# Minibinder mutations against a Larkinella heavy-metal-associated domain-containing protein

Target sequence, possibly one domain of the protein: MSPQQEKLQQDAAEVLEKRMPFLNKNKEHTISVEPDATHLTVTGLDYEEEVILKEILRKEYGYANLK

Starting minibinder, 84 residues: RLRAAKRMTLRNAENVAEEAGMDAELRGHVEGLRNALENSPPGRLQREVEKAFDKMIEKVKGNPEAAKKLKQIKDFFRDALRAW

Backbone model:
């Protein structure tokens, strides 16, 4: 996994833990990042949760091209 | 997107309320939250939503985990409004 993929994965995990801790902590969330680091998916999130995660990453973490 | 944040906020608050034991009083507070999210004008949205959460939190204070989750959801929504 590239350094860019690793950083995005780490930032997404941080957002889930710090901004959305009420999401089921008993679920394992697997964060999958595409090789070009422009897309991610997270197991256990519904549509709205994934939309919000990505919006935080785009606006607050600077991932402006995240799909 | 504000609509997604509202839906996420309501769904998670409802789940916590069900886990804590939804009596008629708590169900009324959850309806108050729904009304606040759906009907508040933009200048009052944050205040009305926080008031609804505070009523829920006071009602469930005997269940510390439920109260903690409700506070976390309240803080999430406030932060989302400020960011967007």
């Amino acid at each position: 996994m590239s350094p860019q993929q690793e950083k995005l994965q780490q930032d997404a995990a941080e957002v889930l833990e710090k901004r959305m801790p009420f999401l089921n902590k008993n679920k394992e969330h697997t964060i999958s990042v595409e090789p070009d680091a422009t897309h991610l998916t997270v197991t256990g999130l519904d549509y709205e949760e994934e939309v919000i995660l990505k919006e935080i990453l785009r606006k607050e973490y600077g991932y402006a091209n995240l799909k | 997107r504000l609509r997604a944040a509202k839906r996420m906020t309501l769904r998670n608050a409802e789940n916590v309320a069900e886990e804590a034991g939804m009596d008629a009083e708590l169900r009324g507070h959850v309806e108050g939250l729904r009304n606040a999210l759906e009907n508040s004008p933009p200048g009052r949205l944050q205040r009305e939503v926080e008031k609804a959460f505070d009523k829920m939190i006071e009602k469930v204070k005997g269940n510390p985990e439920a109260a903690k989750k409700l506070k976390q959801i309240k803080d999430f929504f406030r932060d989302a409004l400020r960011a967007w």

The site on this Larkinella protein had a hydrophobic centre, formed by target loop residues M20, P21, F22 and L23 and helical residues I52 and I56. Around it lay the target's acidic D46, E48, E49, E55 and E60 and its basic R19 and K59.

On binder helix 1, A4, M8 and N12 met the centre, while R7 and R11 formed salt bridges with the acidic rim. On helix 4, Q72, I73 and F76 gathered around target F22, and the terminal W84 rested on target I52 and E55. All structures and changes in binding described here were computed, not measured.

## 1. R1K

Following R1K, the binder was predicted to bind about as strongly as before. Arginine at the N-terminus had only grazed target I52 and E55. Lysine kept the positive charge and lay against target E55, while binder R11 lost its salt bridge to target E48. The starting design remained the running best.

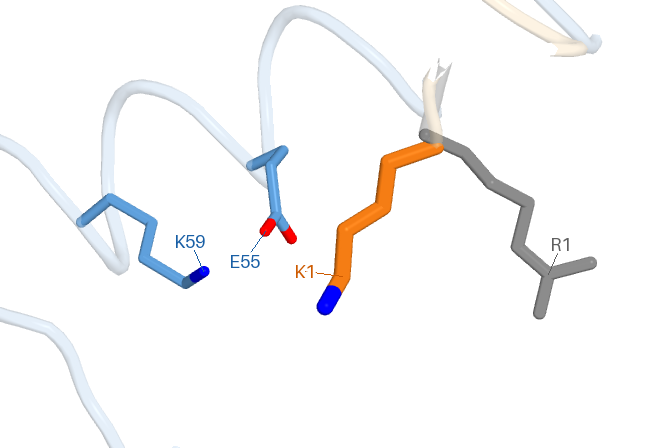
R1K beside target E55 and K59, with the old side chain in gray, the new one in orange and target residues in blue. These views use one predicted model apiece and draw its polar contacts as dashes; the text follows the consensus of the predictions, so the two can differ.

## 2. A83L

For the A83L mutant, predicted binding improved, and it became the running best. Alanine, at the end of helix 4, had scarcely reached target E60. Leucine packed against target E55, I56, K59 and E60, and its backbone hydrogen-bonded to K59. The larger side chain probably helped by covering I56 and the nonpolar stems of its charged neighbours. Binder R1 also gained a salt bridge to target E55.

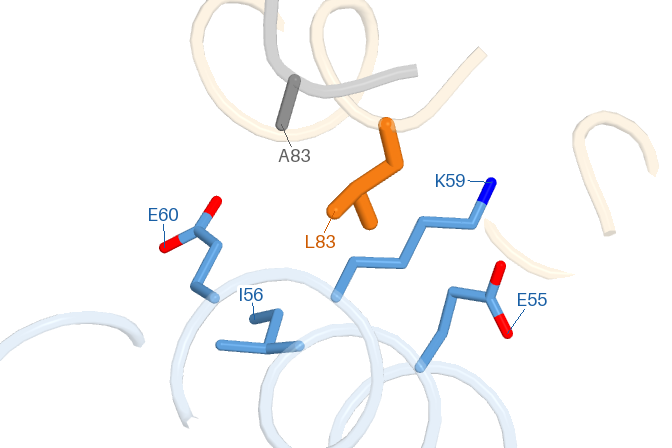
A83L with target E55, I56, K59 and E60.

## 3. A4F and R7Y

The binder was modified through A4F and R7Y, and its predicted affinity fell sharply. On helix 1, A4 had fitted against target E48, V51 and I52, and R7 had formed a salt bridge with E48. The mutant could not be placed reliably on the target. Crowding at position 4 and loss of the charge pair were both plausible causes, but neither was tested alone.

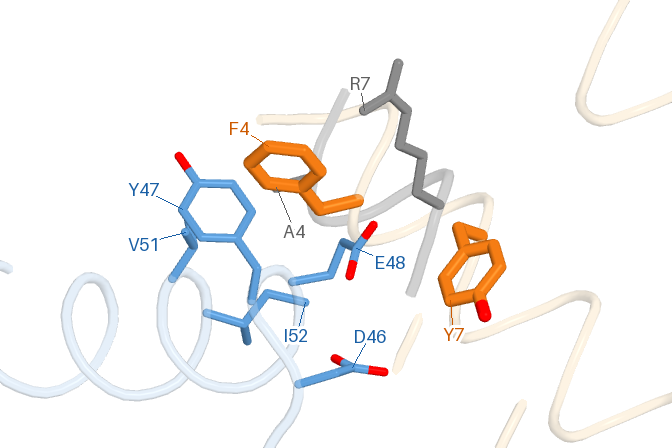
A4F and R7Y with target D46, Y47, E48, V51 and I52.

## 4. F76Y

F76Y was classed as strongly affinity-reducing in the prediction. F76, on helix 4, had nestled among target M20, F22 and I52. Tyrosine gave no dependable model of the complex, but its added hydroxyl may have been costly to bury in such nonpolar surroundings.

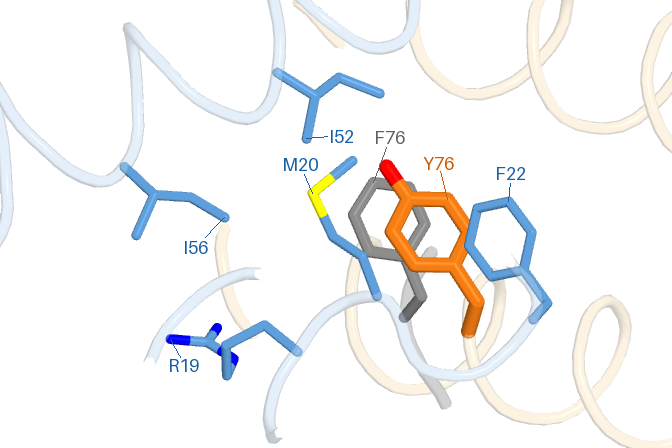
F76Y with target R19, M20, F22, I52 and I56.

## 5. Q72M

Following Q72M, the binder was expected to bind far more weakly. Q72, on helix 4, had lain against target P21 and F22 and hydrogen-bonded to the F22 backbone. Methionine lacks a comparable polar tip, which may explain the drop, although the mutant's placement was too uncertain to inspect.

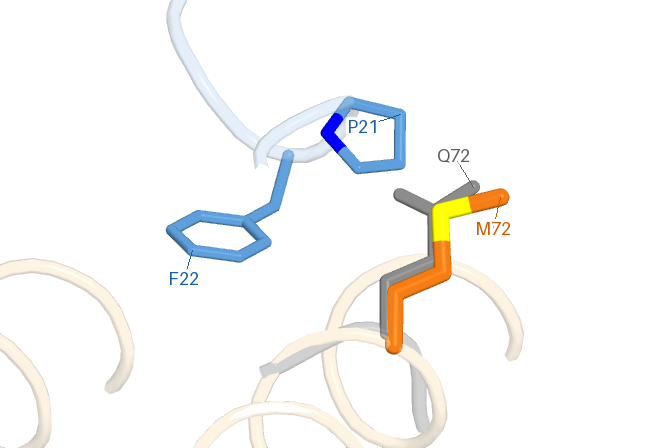
Q72M with target P21 and F22.

## 6. K69L and Q72T

For the mutant with K69L and Q72T, predicted binding deteriorated greatly, and no trustworthy bound arrangement emerged. K69, on helix 4, had only brushed target F22. Threonine was perhaps too short to reach the target backbone as Q72 had, but a contribution from K69L could not be excluded.

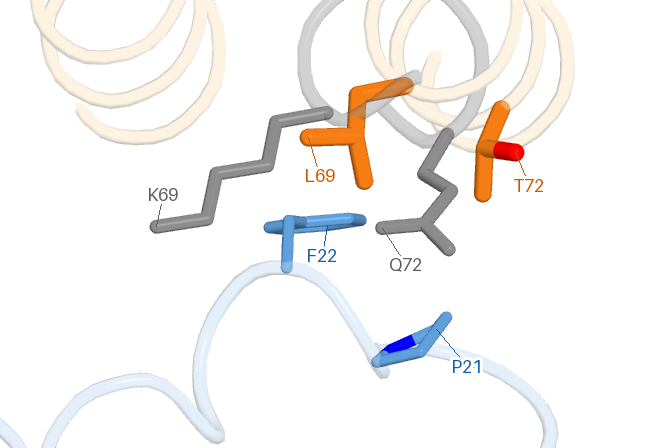
K69L and Q72T with target P21 and F22.

## 7. R1S

With R1S, predicted affinity rose, and this mutation joined A83L in the running best. Arginine had formed a salt bridge with target E55 but also sat near the positive target R58. Serine held E55 through a backbone hydrogen bond instead, and binder W84 regained contact with that glutamate. Relief of charge repulsion was a plausible reason, consistent with the lack of gain from lysine.

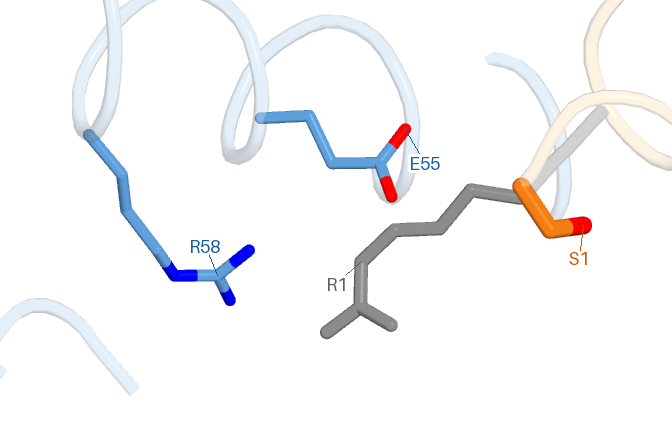
R1S with target E55 and R58.

## 8. D79W

D79W was classed as roughly neutral for predicted affinity and was not carried forward. Aspartate on helix 4 had made only glancing contact with target R19, whereas tryptophan spread over target R19, I56 and E60. Binder L83 lost its contact with target I56, so the ring may have traded one interaction for another.

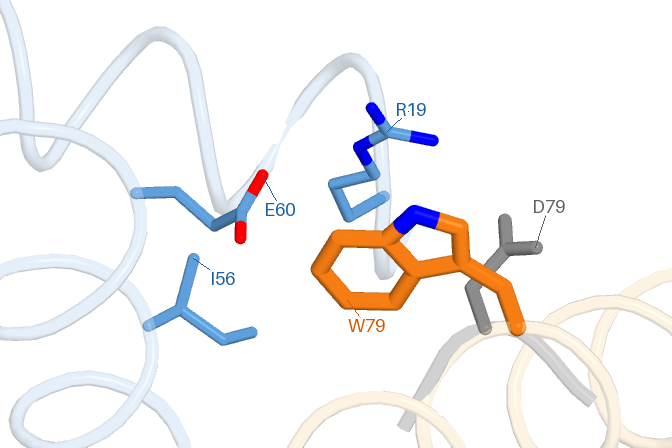
D79W with target R19, I56 and E60.

## 9. N12R

Following N12R, modelled binding was weaker. N12, on helix 1, had touched target F22 and hydrogen-bonded to target E49. Arginine kept the F22 contact, reached target L23 and formed a salt bridge with E49, but binder M8 came away from target I52. That loss of central packing may have outweighed the new charge pair.

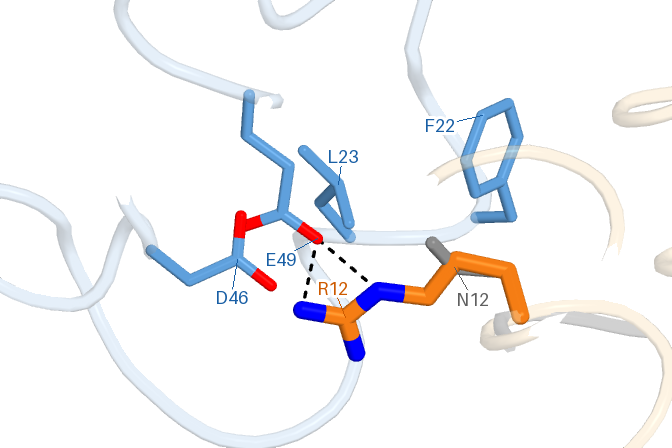
N12R with target F22, L23, D46 and E49.

## 10. M8L and W84L

For the mutant with M8L and W84L, predicted binding deteriorated. M8 had reached from helix 1 to target M20, F22, E49 and I52, and the shorter, branched leucine kept only E49. At the C-terminus, W84 had covered target I52 and E55, whereas leucine merely skimmed target E55 and K59. Hydrogen bonds from binder N12 and L83 also disappeared. Both positions lost packing, so neither could be blamed alone.

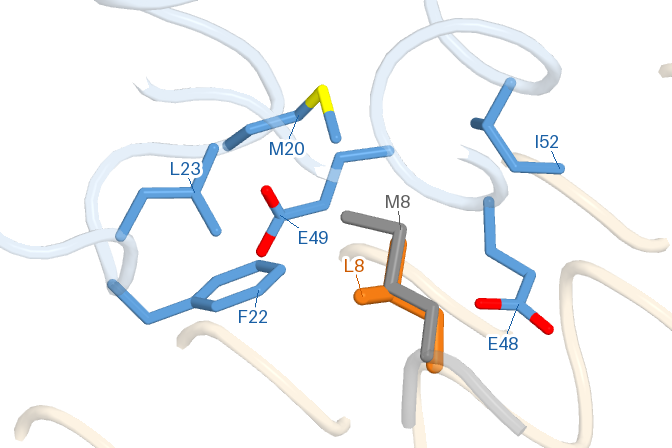
M8L with target M20, F22, L23, E48, E49 and I52.

## 11. D79W and L83Y

The binder was modified through D79W and L83Y, and its computed affinity fell steeply. W79 again covered target R19, I56 and E60. Y83 kept its contacts with target K59 and E60 and added a hydrogen bond to E60, but lacked leucine's packing against target E55 and I56. Since D79W alone had been neutral, the result pointed to tyrosine or to the pairing of two bulky rings. The contacts did not explain the size of the drop.

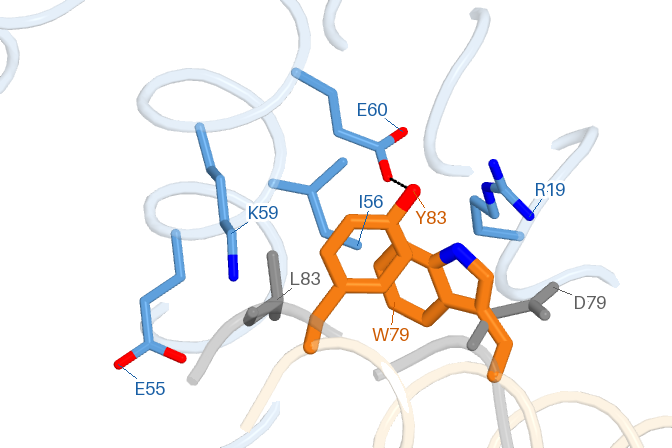
D79W and L83Y with target R19, E55, I56, K59 and E60.

## 12. I73L and L83R

The pair I73L and L83R was predicted to be affinity-reducing. Leucine at position 73 touched target F22, as isoleucine had. R83 formed a salt bridge with target E60, but gave up target E55, I56 and K59 and approached the like-charged target R19. Binder M8 and F76 both lost target M20. Poorer packing and repulsion were possible causes, though the two mutations were not separated.

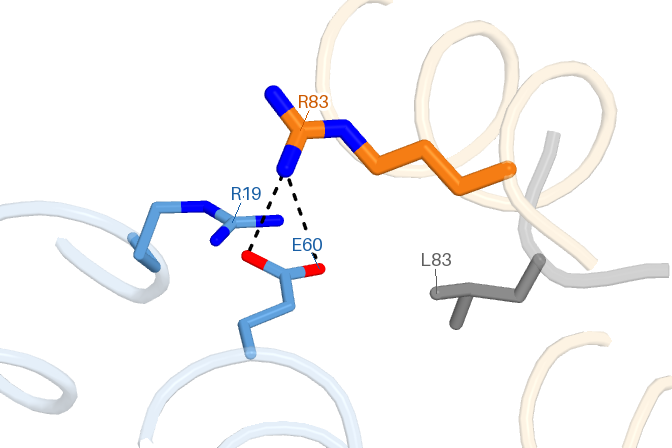
L83R with target R19 and E60, the old binder overlaid on the new pose.

## 13. Q72E

Following Q72E, the binder was predicted to bind about as well as the running best, which kept Q72. Glutamate preserved both the packing against target P21 and F22 and the hydrogen bond to the F22 backbone. Set beside the methionine and threonine mutants, this suggested that length and a polar tip mattered more than charge.

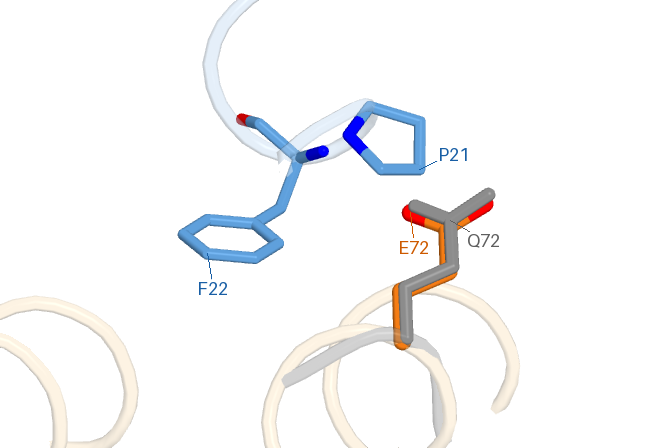
Q72E with target P21 and F22.

## 14. I73V

For the I73V mutant, modelled binding worsened. Valine on helix 4 still touched target F22, but the neighbouring binder Q72 lost its hydrogen bond to that residue's backbone. Isoleucine's extra carbon may have helped seat the target loop against the helix.

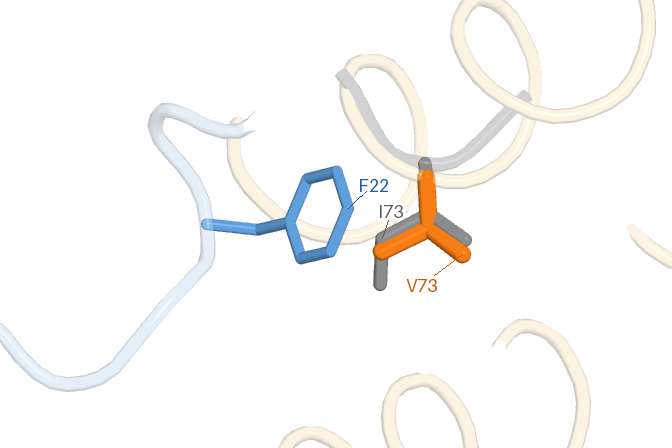
I73V with target F22.

## 15. A5E

With A5E, predicted affinity fell. Alanine on helix 1 had hardly met target I52, whereas glutamate pressed against it. Binder F76 gained target R19 and I56, and binder L83 lost target E60. Placing a negative charge against a hydrophobic residue, on an already acidic surface, probably cost more than the added contacts returned.

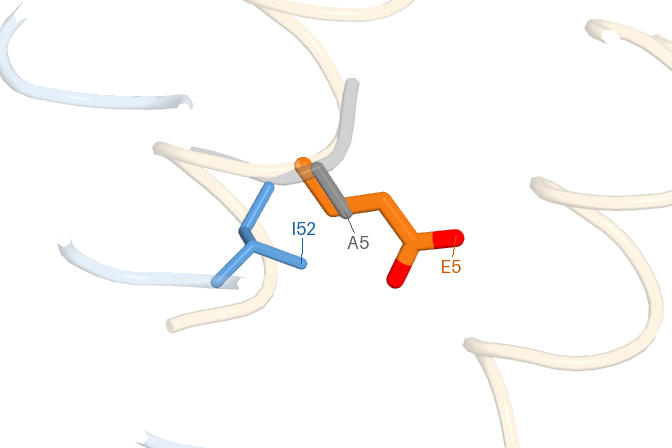
A5E with target I52.

## 16. A80V and W84Q

The pair A80V and W84Q was predicted to be affinity-enhancing and was carried forward. On helix 4, A80 had only grazed target R19, while valine packed against target I52. Glutamine replaced the packing of W84 on target I52 and E55 with a hydrogen bond to E55. Binder F76 gained target R19 and I56, although binder M8 lost target M20. Valine may have taken over the nonpolar role while glutamine suited the charged rim, but neither was tested alone.

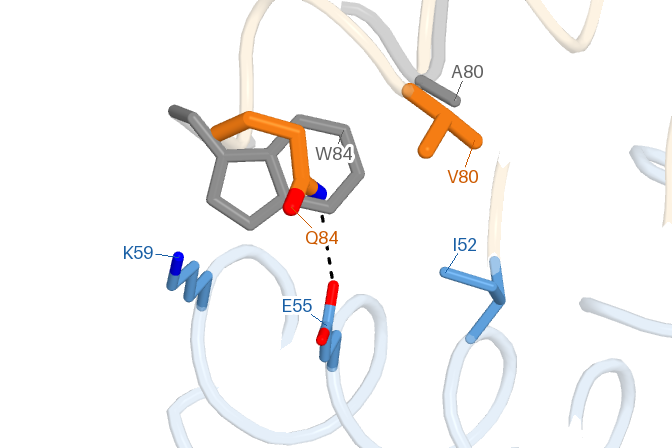
A80V and W84Q with target I52, E55 and K59.

## The final design

The best design overall carried R1S, A80V, L83 from the A83L mutation, and W84Q. It was predicted to bind far better than the start, with a confidently modelled interface.

Final sequence: SLRAAKRMTLRNAENVAEEAGMDAELRGHVEGLRNALENSPPGRLQREVEKAFDKMIEKVKGNPEAAKKLKQIKDFFRDVLRLQ

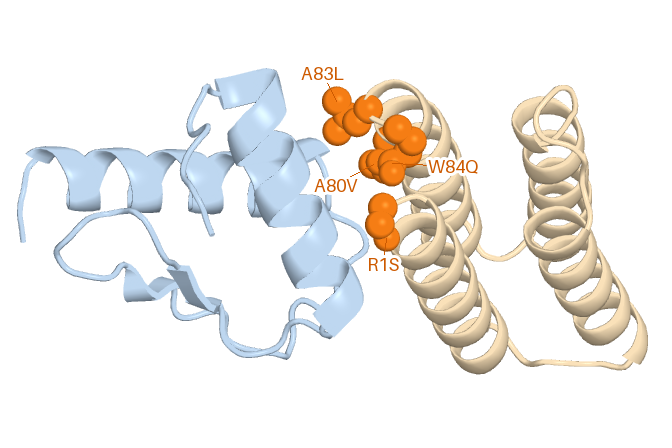
The whole final complex, with the target in pale blue, the binder in pale orange and side chains that differ from the start as orange spheres.

## What this target wants from a binder

The predictions favored close-fitting nonpolar side chains over target F22, I52 and I56. On the binder, these were a small A4, a flexible M8, an aromatic F76, and aliphatic I73, V80 and L83. Position 72 suited glutamine or glutamate, long and polar enough to reach the target F22 backbone, although the final model showed only packing there.

At the rim, the favored design paired binder R7 and R11 with target E48 and D46. It used uncharged residues for hydrogen bonds, from binder N12 to target E49 and from binder Q84 and the S1 backbone to target E55.

The predictions disfavored a hydroxyl at binder position 76, an acid at 5, arginine at 12, methionine at 72, a shorter side chain at 73 and positive charge at 1. Paired mutations also cast doubt on aromatic rings at 4 and 7, leucine at 8, and tyrosine or arginine at 83. An added salt bridge was no assurance of better predicted binding when central packing was lost.